# Reading a nanobody's interface with a bacterial integrase

The target is a bacterial integrase, or possibly one domain of it: MAHLTNIKAQGRRYFYVTKYVGKQDFTTKTCKHIYSLGNARIALERLTLWILDNNFIPKELIEIGISIDDIKNWKERVENIIKRYSL

The starting binder is a nanobody (VHH): EVQLVESGGGLVKPGGSLRLSCAASGFPFDLYNMAWFRQAPGKEREFVSAIFISGSTYAARSVKGRFTISRDNAKNSLYLQMNSLRAEDTAVYYCAAQGLYGLTGTVGSFEYWGQGTLVTVSS

Co-folded model of the target and the binder:
């Protein structure tokens, strides 16, 4: 199941589509970033665009079964993070 | 009161050009993403082109390279230059506005819409 994550790096906040992949042979991590959305403003623009015209949705995200409702929920979460941290 | 008023529609022959305008009032225009949509008779409304507050522009595949969106924040106006028009471009064209959370306090899809202007492309 894919979900939105964000990390703070070098004073900036970055957003990713992330998937649980279970135990891996060469790391203790159980999740993998499968698509980079960029910083908060770039992520918001991309998610907005994908809602406007679904043809802009990357094929790799369609292949893992994300829905338009997922994208709408992710957009709302990015908006809330922008407000919370005054980005 | 928010208003979006489209103009510039009309009858044009295939291969011709038109320029649509949208006059906006009643909201902080420069804080809104702006877009054009269109609806042909018996069809669902479809996305045509958008210009974001970042200045980035996007166009649907069917119109890319033929239509150019622009805005003039000083005049609260949105434009669509339509070149190389085809019969399938015949539709009512709508101007729409979307606020971004954190800039205007508004969350969601396009909340403001104009009445539309008819474009007919016919021999």
């Amino acid at each position: 199941m894919a979900h939105l994550t964000n990390i703070k790096a070098q004073g900036r906040r970055y957003f990713y589509v992330t998937k649980y992949v279970g135990k891996q042979d060469f790391t203790t991590k159980t999740c993998k970033h499968i698509y980079s959305l960029g910083n908060a403003r770039i992520a918001l623009e991309r998610l907005t665009l994908w809602i406007l015209d679904n043809n802009f949705i990357p094929k790799e995200l369609i292949e893992i079964g994300i829905s338009i409702d997922d994208i709408k929920n992710w957009k709302e979460r990015v908006e809330n993070i922008i407000k919370r941290y005054s980005l | 009161e928010v208003q979006l008023v489209e103009s510039g529609g009309g009858l044009v022959k295939p291969g011709g050009s038109l320029r649509l305008s949208c006059a906006a009032s009643g909201f902080p225009f420069d804080l809104y993403n702006m877009a054009w949509f269109r609806q042909a008779p018996g069809k669902e409304r479809e996305f045509v082109s958008a210009i974001f507050i970042s200045g980035s522009t996007y166009a649907a595949r069917s119109v890319k390279g033929r239509f150019t969106i622009s805005r003039d924040n000083a005049k609260n106006s949105l434009y669509l230059q339509m070149n190389s028009l085809r019969a399938e471009d015949t539709a009512v064209y709508y101007c729409a506005a979307q606020g971004l959370y954190g800039l205007t306090g508004t969350v969601g899809s396009f909340e403001y819409w104009g009445q539309g202007t008819l474009v007919t492309v016919s021999s």

The site is mostly helical. The binder's CDR2 loop lies against target Glu45, Thr48, Leu49 and Phe56. Its framework residues Phe37 and Phe47 join CDR3's Phe110 around target Leu52, and CDR3 also reaches target Leu44 and Lys83. Numbering is sequential along each chain and follows no antibody scheme.

All structures and outcomes here are computed rather than measured, with each design judged at its predicted interface. Each mutant makes one change to the template, meaning the best design so far.

## CDR2 and CDR3 at the starting interface

Q: Does changing Gly108 to Ser disrupt the binder's association with the target?

A: No, predicted association is essentially unaffected. Gly108 in CDR3 only grazes target Lys75, whereas serine hydrogen-bonds to both Lys75 and Glu79. These bonds may merely replace ones made with water. The template stays as it is.

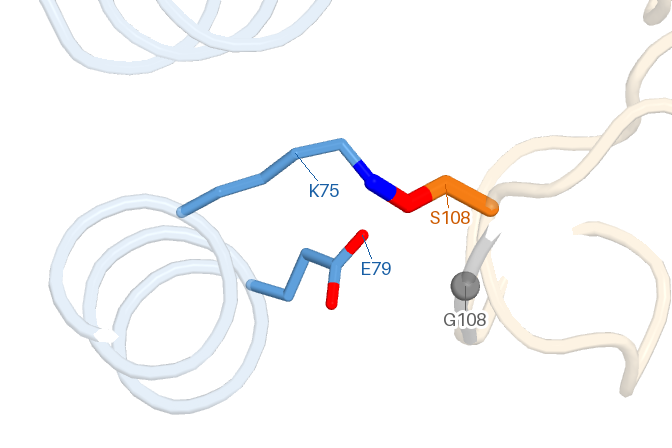
Gly108 to Ser beside target Lys75 and Glu79, with the old residue in gray, the new one in orange and the target's residues in blue. The close-ups each come from a single predicted structure, whose polar contacts are dashed; a bond that most other predictions lack is treated as absent in the text.

Q: Suppose I am deciding whether to order the Ser54 to Asn mutant. Does it bind better or worse than the template?

A: Worse; predicted binding drops. Ser54 in CDR2 hydrogen-bonds to target Glu45, while the longer asparagine just brushes target Arg41. The binder shifts, so that its Tyr58 loses a hydrogen bond to Glu45 and its Phe52 leaves target Thr48. New contacts from binder Gln98, Tyr101 and Val107 to target Thr48, Leu87 and Ile82, respectively, do not compensate.

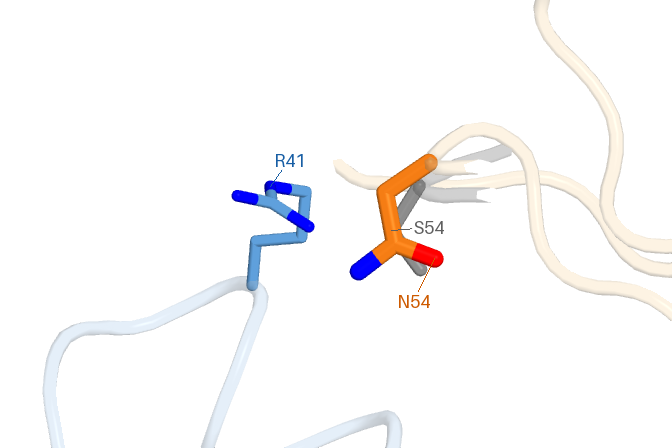
Ser54 to Asn near target Arg41, with the old binder laid onto the new pose.

Q: Would Phe52 to Lys tighten or loosen the grip on the target?

A: Loosen it greatly, by prediction. This CDR2 ring rests against target Glu45, Thr48 and Leu49, and with lysine the binder cannot be placed reliably. A positive charge near Glu45 looks attractive, but a flexible chain probably cannot replace a broad nonpolar face.

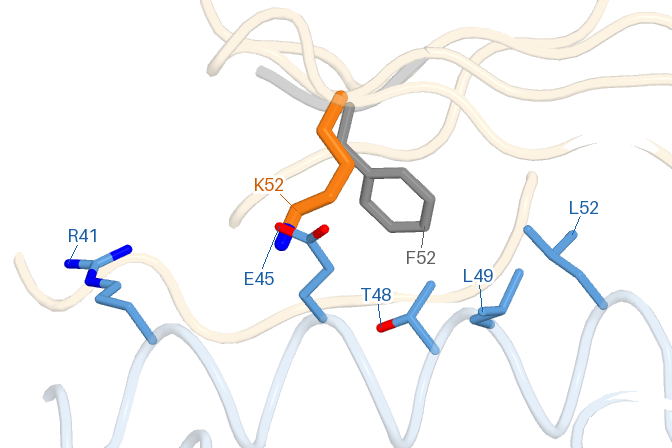
Phe52 to Lys, laid onto the earlier design's pose, with target Arg41, Glu45, Thr48, Leu49 and Leu52.

Q: Does the Tyr101 to Lys mutant bind less well than the template?

A: No, it is predicted to bind about as well. Tyr101 in CDR3 leans on target Lys83, while the lysine finds no lasting partner. The ring's contact seems to contribute little, and the template is unchanged.

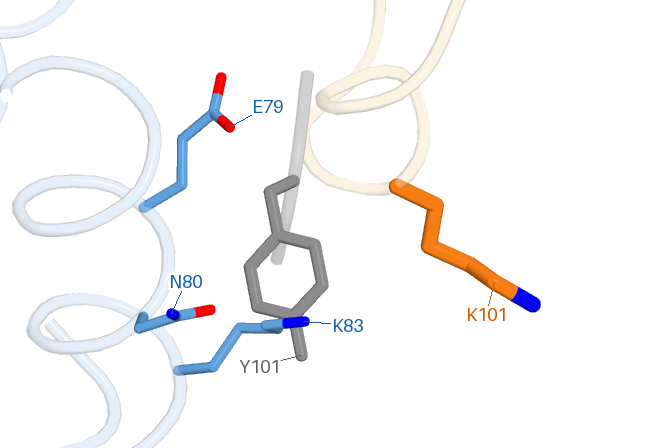
Tyr101 to Lys with target Glu79, Asn80 and Lys83.

Q: Does Gly108 to Arg make this a better binder?

A: No, it is much the same in the prediction. Glycine skims target Lys75, and arginine only skims Lys75 and Glu79, forming no salt bridge. With serine also neutral, this position looks tolerant, and glycine stays.

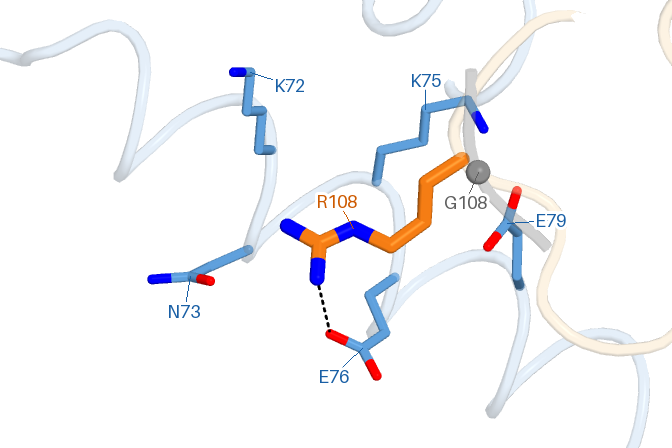
Gly108 to Arg among target Lys72, Asn73, Lys75, Glu76 and Glu79.

Q: Does Val107 to Arg weaken or strengthen the association?

A: It strengthens the predicted association. Val107 in CDR3 hardly reaches target Glu79. Arginine forms a salt bridge with it and a hydrogen bond to target Asn80, so a long, positive side chain appears to suit this polar patch when it starts from this position. This mutant becomes the template.

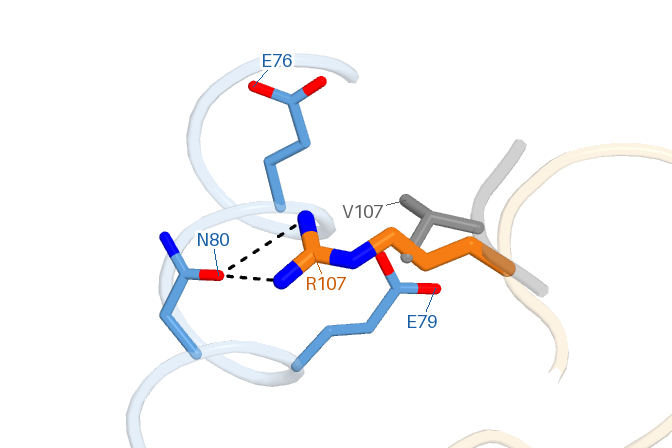
Val107 to Arg with target Glu76, Glu79 and Asn80.

## Around target Glu45, Phe56 and Glu79

Q: Does Ser56 to Thr disrupt association with the target?

A: Yes, predicted association is severely disrupted. The binder's Ser56, in CDR2, hydrogen-bonds to target Glu45, but threonine makes only a glancing contact there. Both carry a hydroxyl, so the added methyl group may keep it from pointing toward the carboxylate.

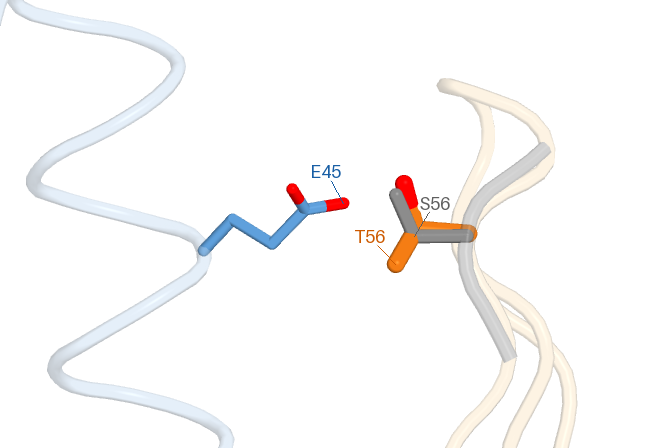
Binder Ser56 to Thr beside target Glu45.

Q: If I order Tyr101 to Lys on the template that now carries Arg107, should I expect better or worse binding?

A: Neither; expect about the same. Here Tyr101 lies against target Glu79, and lysine does likewise without forming a salt bridge. Opposite charges can be neighbours to no evident advantage, and tyrosine stays.

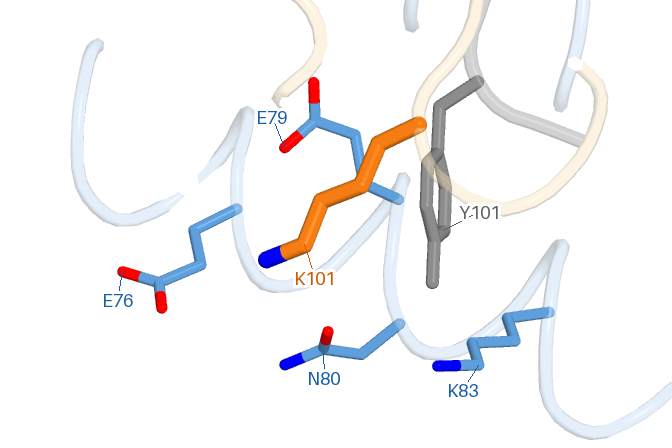
Tyr101 to Lys with target Glu76, Glu79, Asn80 and Lys83.

Q: Would Phe52 to Ile tighten or loosen the grip?

A: It loosens the modelled grip sharply. Phenylalanine covers target Glu45, Thr48 and Leu49, whereas the isoleucine mutant has no dependable docked position. Being hydrophobic is apparently not enough, and the ring's flat shape or reach may be what counts.

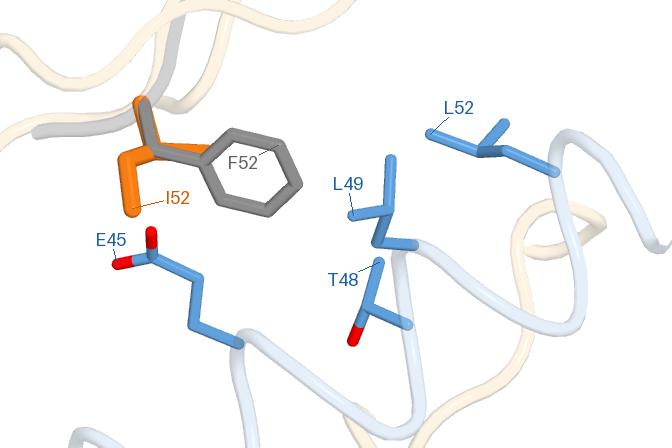
Phe52 to Ile, laid onto the earlier design's pose, with target Glu45, Thr48, Leu49 and Leu52.

Q: Does the Ala59 to Ile mutant bind less well than the template?

A: Yes, far less well, by prediction. Either side chain at this CDR2 position only grazes target Phe56, and binder Leu100 even gains a contact with target Arg41. The contacts do not explain the loss.

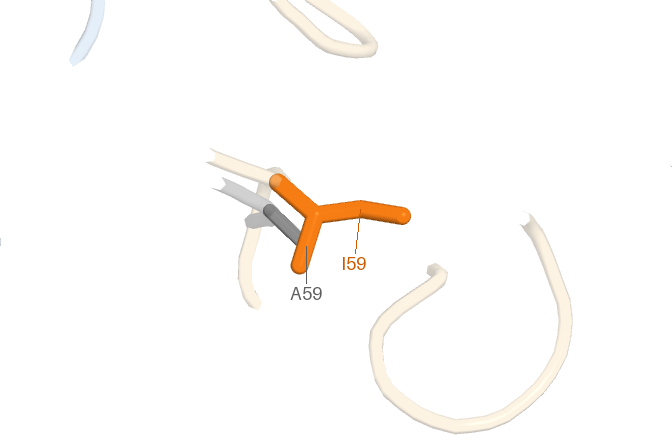
Ala59 to Ile, with no target residue close enough to be drawn.

Q: With Arg107 in place, does Ser54 to Asn make a better binder?

A: No, it is predicted to make a far worse one. Serine hydrogen-bonds to target Glu45, while the mutant yields no trustworthy arrangement of the complex. Asparagine fares badly on both templates, which suggests that this spot suits a small hydroxyl better than a larger amide.

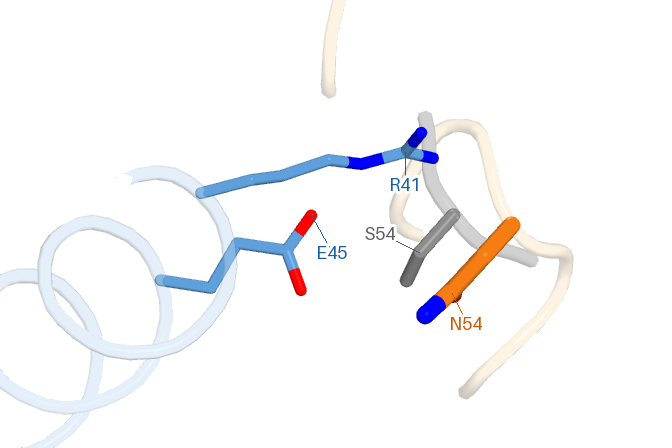
Ser54 to Asn with target Arg41 and Glu45.

## CDR3 opposite target Lys75 and Glu79

Q: Does Gln98 to Glu weaken or strengthen the association?

A: It strengthens the computed association. Gln98 in CDR3 lightly touches target Thr48 and Lys75. Glutamate has nearly the same shape but forms a salt bridge with Lys75, so its charge is the likely cause. Binder Leu100 also meets target Arg41, and the backbone of binder Gly108 hydrogen-bonds to target Glu79. Glu98 joins Arg107 in the template.

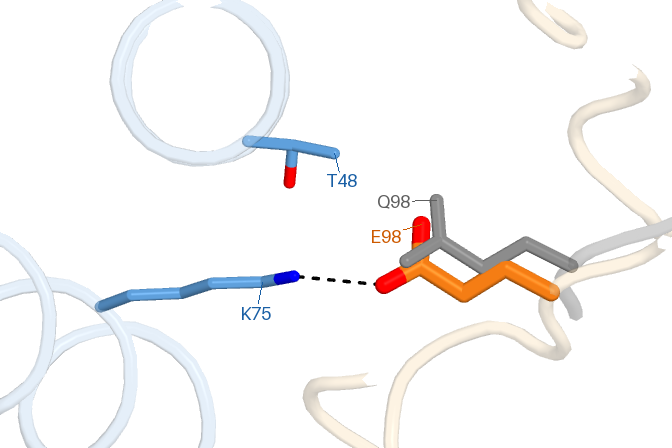
Gln98 to Glu with target Thr48 and Lys75.

Q: Does Gly102 to Lys disrupt the binder's association with the target?

A: No, predicted association is promoted. Gly102 in CDR3 has no consistent target contact, while lysine forms a salt bridge with target Glu79, despite lying near the like charge of target Lys75. Binder Leu100 leaves target Arg41 to settle against Glu79 and Ile82, and its backbone hydrogen-bonds to target Lys83.

The hydrogen bonds from binder Arg107 to Asn80 and from binder Gly108 to Glu79 disappear, but the gains seem to outweigh them. Lys102 is carried into the template.

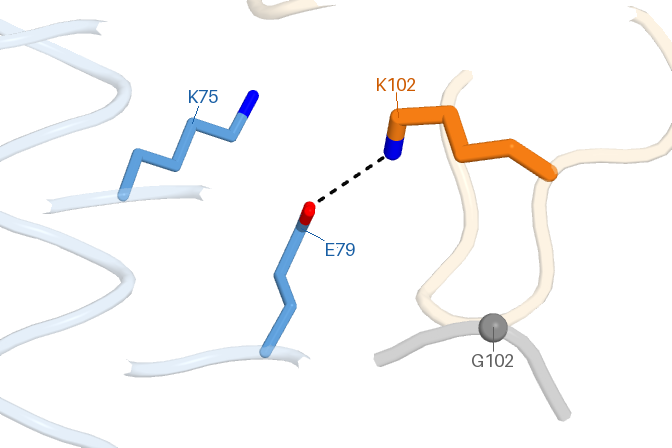
Gly102 to Lys with target Lys75 and Glu79, the old binder laid onto the new pose.

Q: I am considering ordering the Glu98 to Gly mutant. Does it bind better or worse than the template?

A: Much worse; predicted binding drops steeply. Glycine removes a negative charge close to target Glu79, but gives up the salt bridge to target Lys75 and makes no lasting contact. Binder Leu100 also loses target Glu79, Ile82 and its backbone bond to Lys83, meeting Leu44 instead. Glu98 may therefore help position the loop.

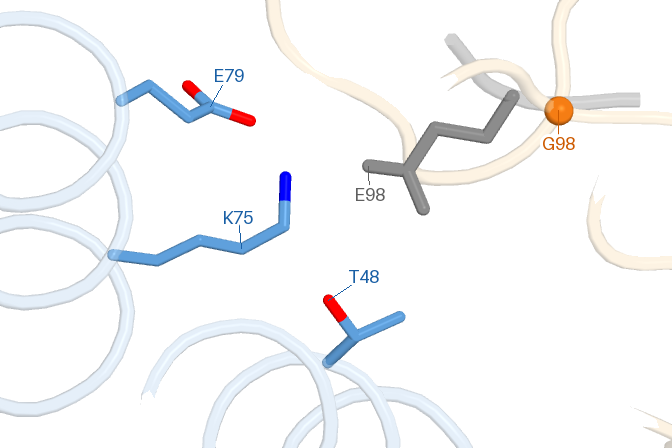
Glu98 to Gly with target Thr48, Lys75 and Glu79.

## The CDR2 aromatics and the base of CDR3

Q: Would Phe52 to Tyr tighten or loosen the grip?

A: It is expected to loosen it greatly. Tyrosine only adds a hydroxyl to the ring that lies on target Glu45, Thr48 and Leu49, yet the binder's placement becomes uncertain. Together with lysine and isoleucine, this suggests a close fit around a ring, with no allowance for a polar tip.

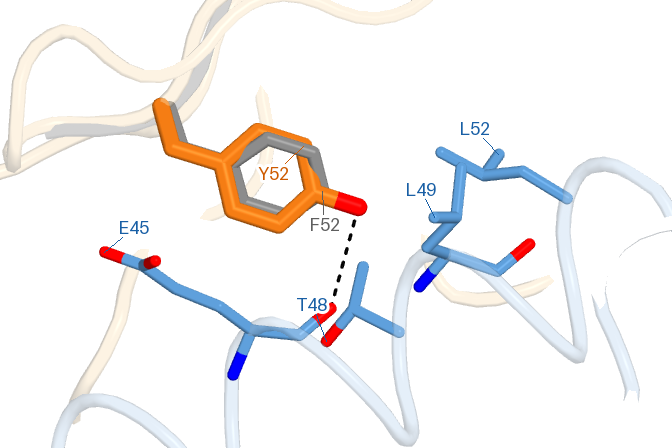
Phe52 to Tyr with target Glu45, Thr48, Leu49 and Leu52.

Q: Does the Tyr58 to Val mutant bind less well than the template?

A: Yes, it is predicted to bind far less well. Tyr58 in CDR2 hydrogen-bonds to target Glu45 and lies against target Leu49 and Phe56. Valine keeps only Leu49. Binder Phe52 also loses Leu49, and binder Ser56 loses its bond to Glu45, so the large ring probably supports its neighbours.

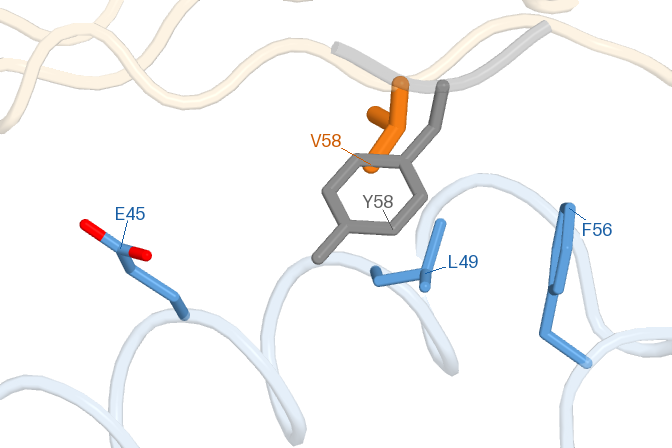
Tyr58 to Val with target Glu45, Leu49 and Phe56.

Q: Does Glu98 to Pro make this a better binder?

A: No, a far worse one in the prediction. Proline loses the salt bridge to target Lys75 and merely brushes target Leu52. The binder shifts, and its Leu100 again loses target Glu79, Ile82 and the backbone bond to Lys83. As with glycine, both the missing charge and altered backbone flexibility may contribute.

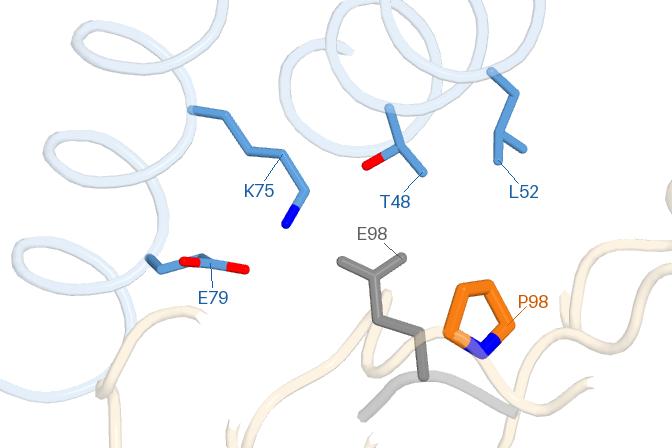
Glu98 to Pro with target Thr48, Leu52, Lys75 and Glu79.

Q: Does Tyr58 to Trp weaken or strengthen the association?

A: Neither; the modelled association is about the same. Tryptophan lacks tyrosine's hydrogen bond to target Glu45 but still covers target Leu49 and Phe56. Set beside valine, this implies that aromatic bulk matters more here than the hydroxyl. The template keeps tyrosine.

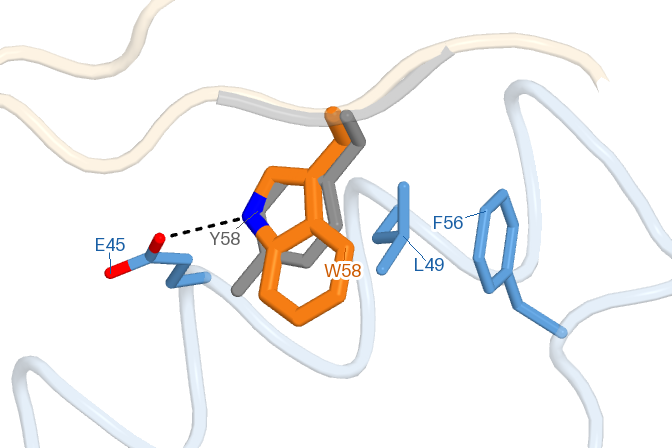
Tyr58 to Trp with target Glu45, Leu49 and Phe56.

## The whole interface

The best design combines Val107 to Arg, Gln98 to Glu and Gly102 to Lys. It is predicted to bind far better than the start, and its interface is modelled with confidence.

Its sequence is: EVQLVESGGGLVKPGGSLRLSCAASGFPFDLYNMAWFRQAPGKEREFVSAIFISGSTYAARSVKGRFTISRDNAKNSLYLQMNSLRAEDTAVYYCAAEGLYKLTGTRGSFEYWGQGTLVTVSS

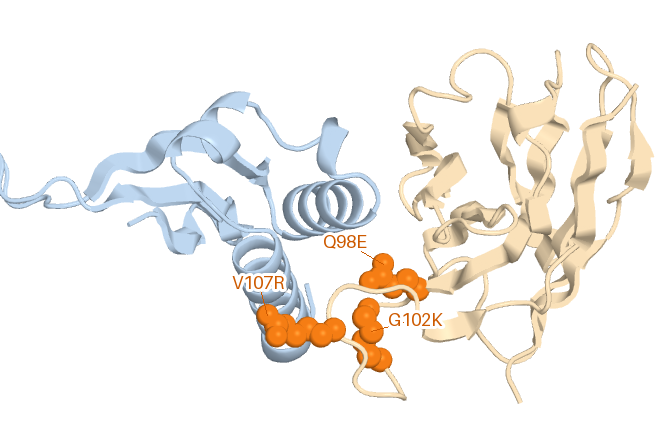
The final complex, with the target in pale blue, the binder in pale orange and the side chains that differ from the start as orange spheres.

Around target Glu45 and Leu49, the predictions favor a precise fit from CDR2: phenylalanine at 52, small serines at 54 and 56 to hydrogen-bond with Glu45, and a large aromatic, tyrosine or tryptophan, at 58. Alanine is favored over isoleucine at 59, for reasons that remain unclear. Binder Phe37, Phe47 and Phe110 cover target Leu52, though no mutant tests them.

Along the target's charged helical surface, the predictions favor CDR3 charges that reach a partner. Binder Glu98 pairs with target Lys75, and binder Lys102 with target Glu79. In the final design, binder Arg107 pairs with target Glu76 and hydrogen-bonds to Asn73, while binder Leu100 rests on target Glu79, Ile82 and Lys83. Binder positions 101 and 108 accept the changes tried but gain nothing from them.

The predictions disfavor glycine or proline at binder position 98, a small side chain such as valine at 58, and lysine or isoleucine at 52. They also warn against CDR2 changes that look conservative, namely Phe52 to Tyr, Ser54 to Asn and Ser56 to Thr.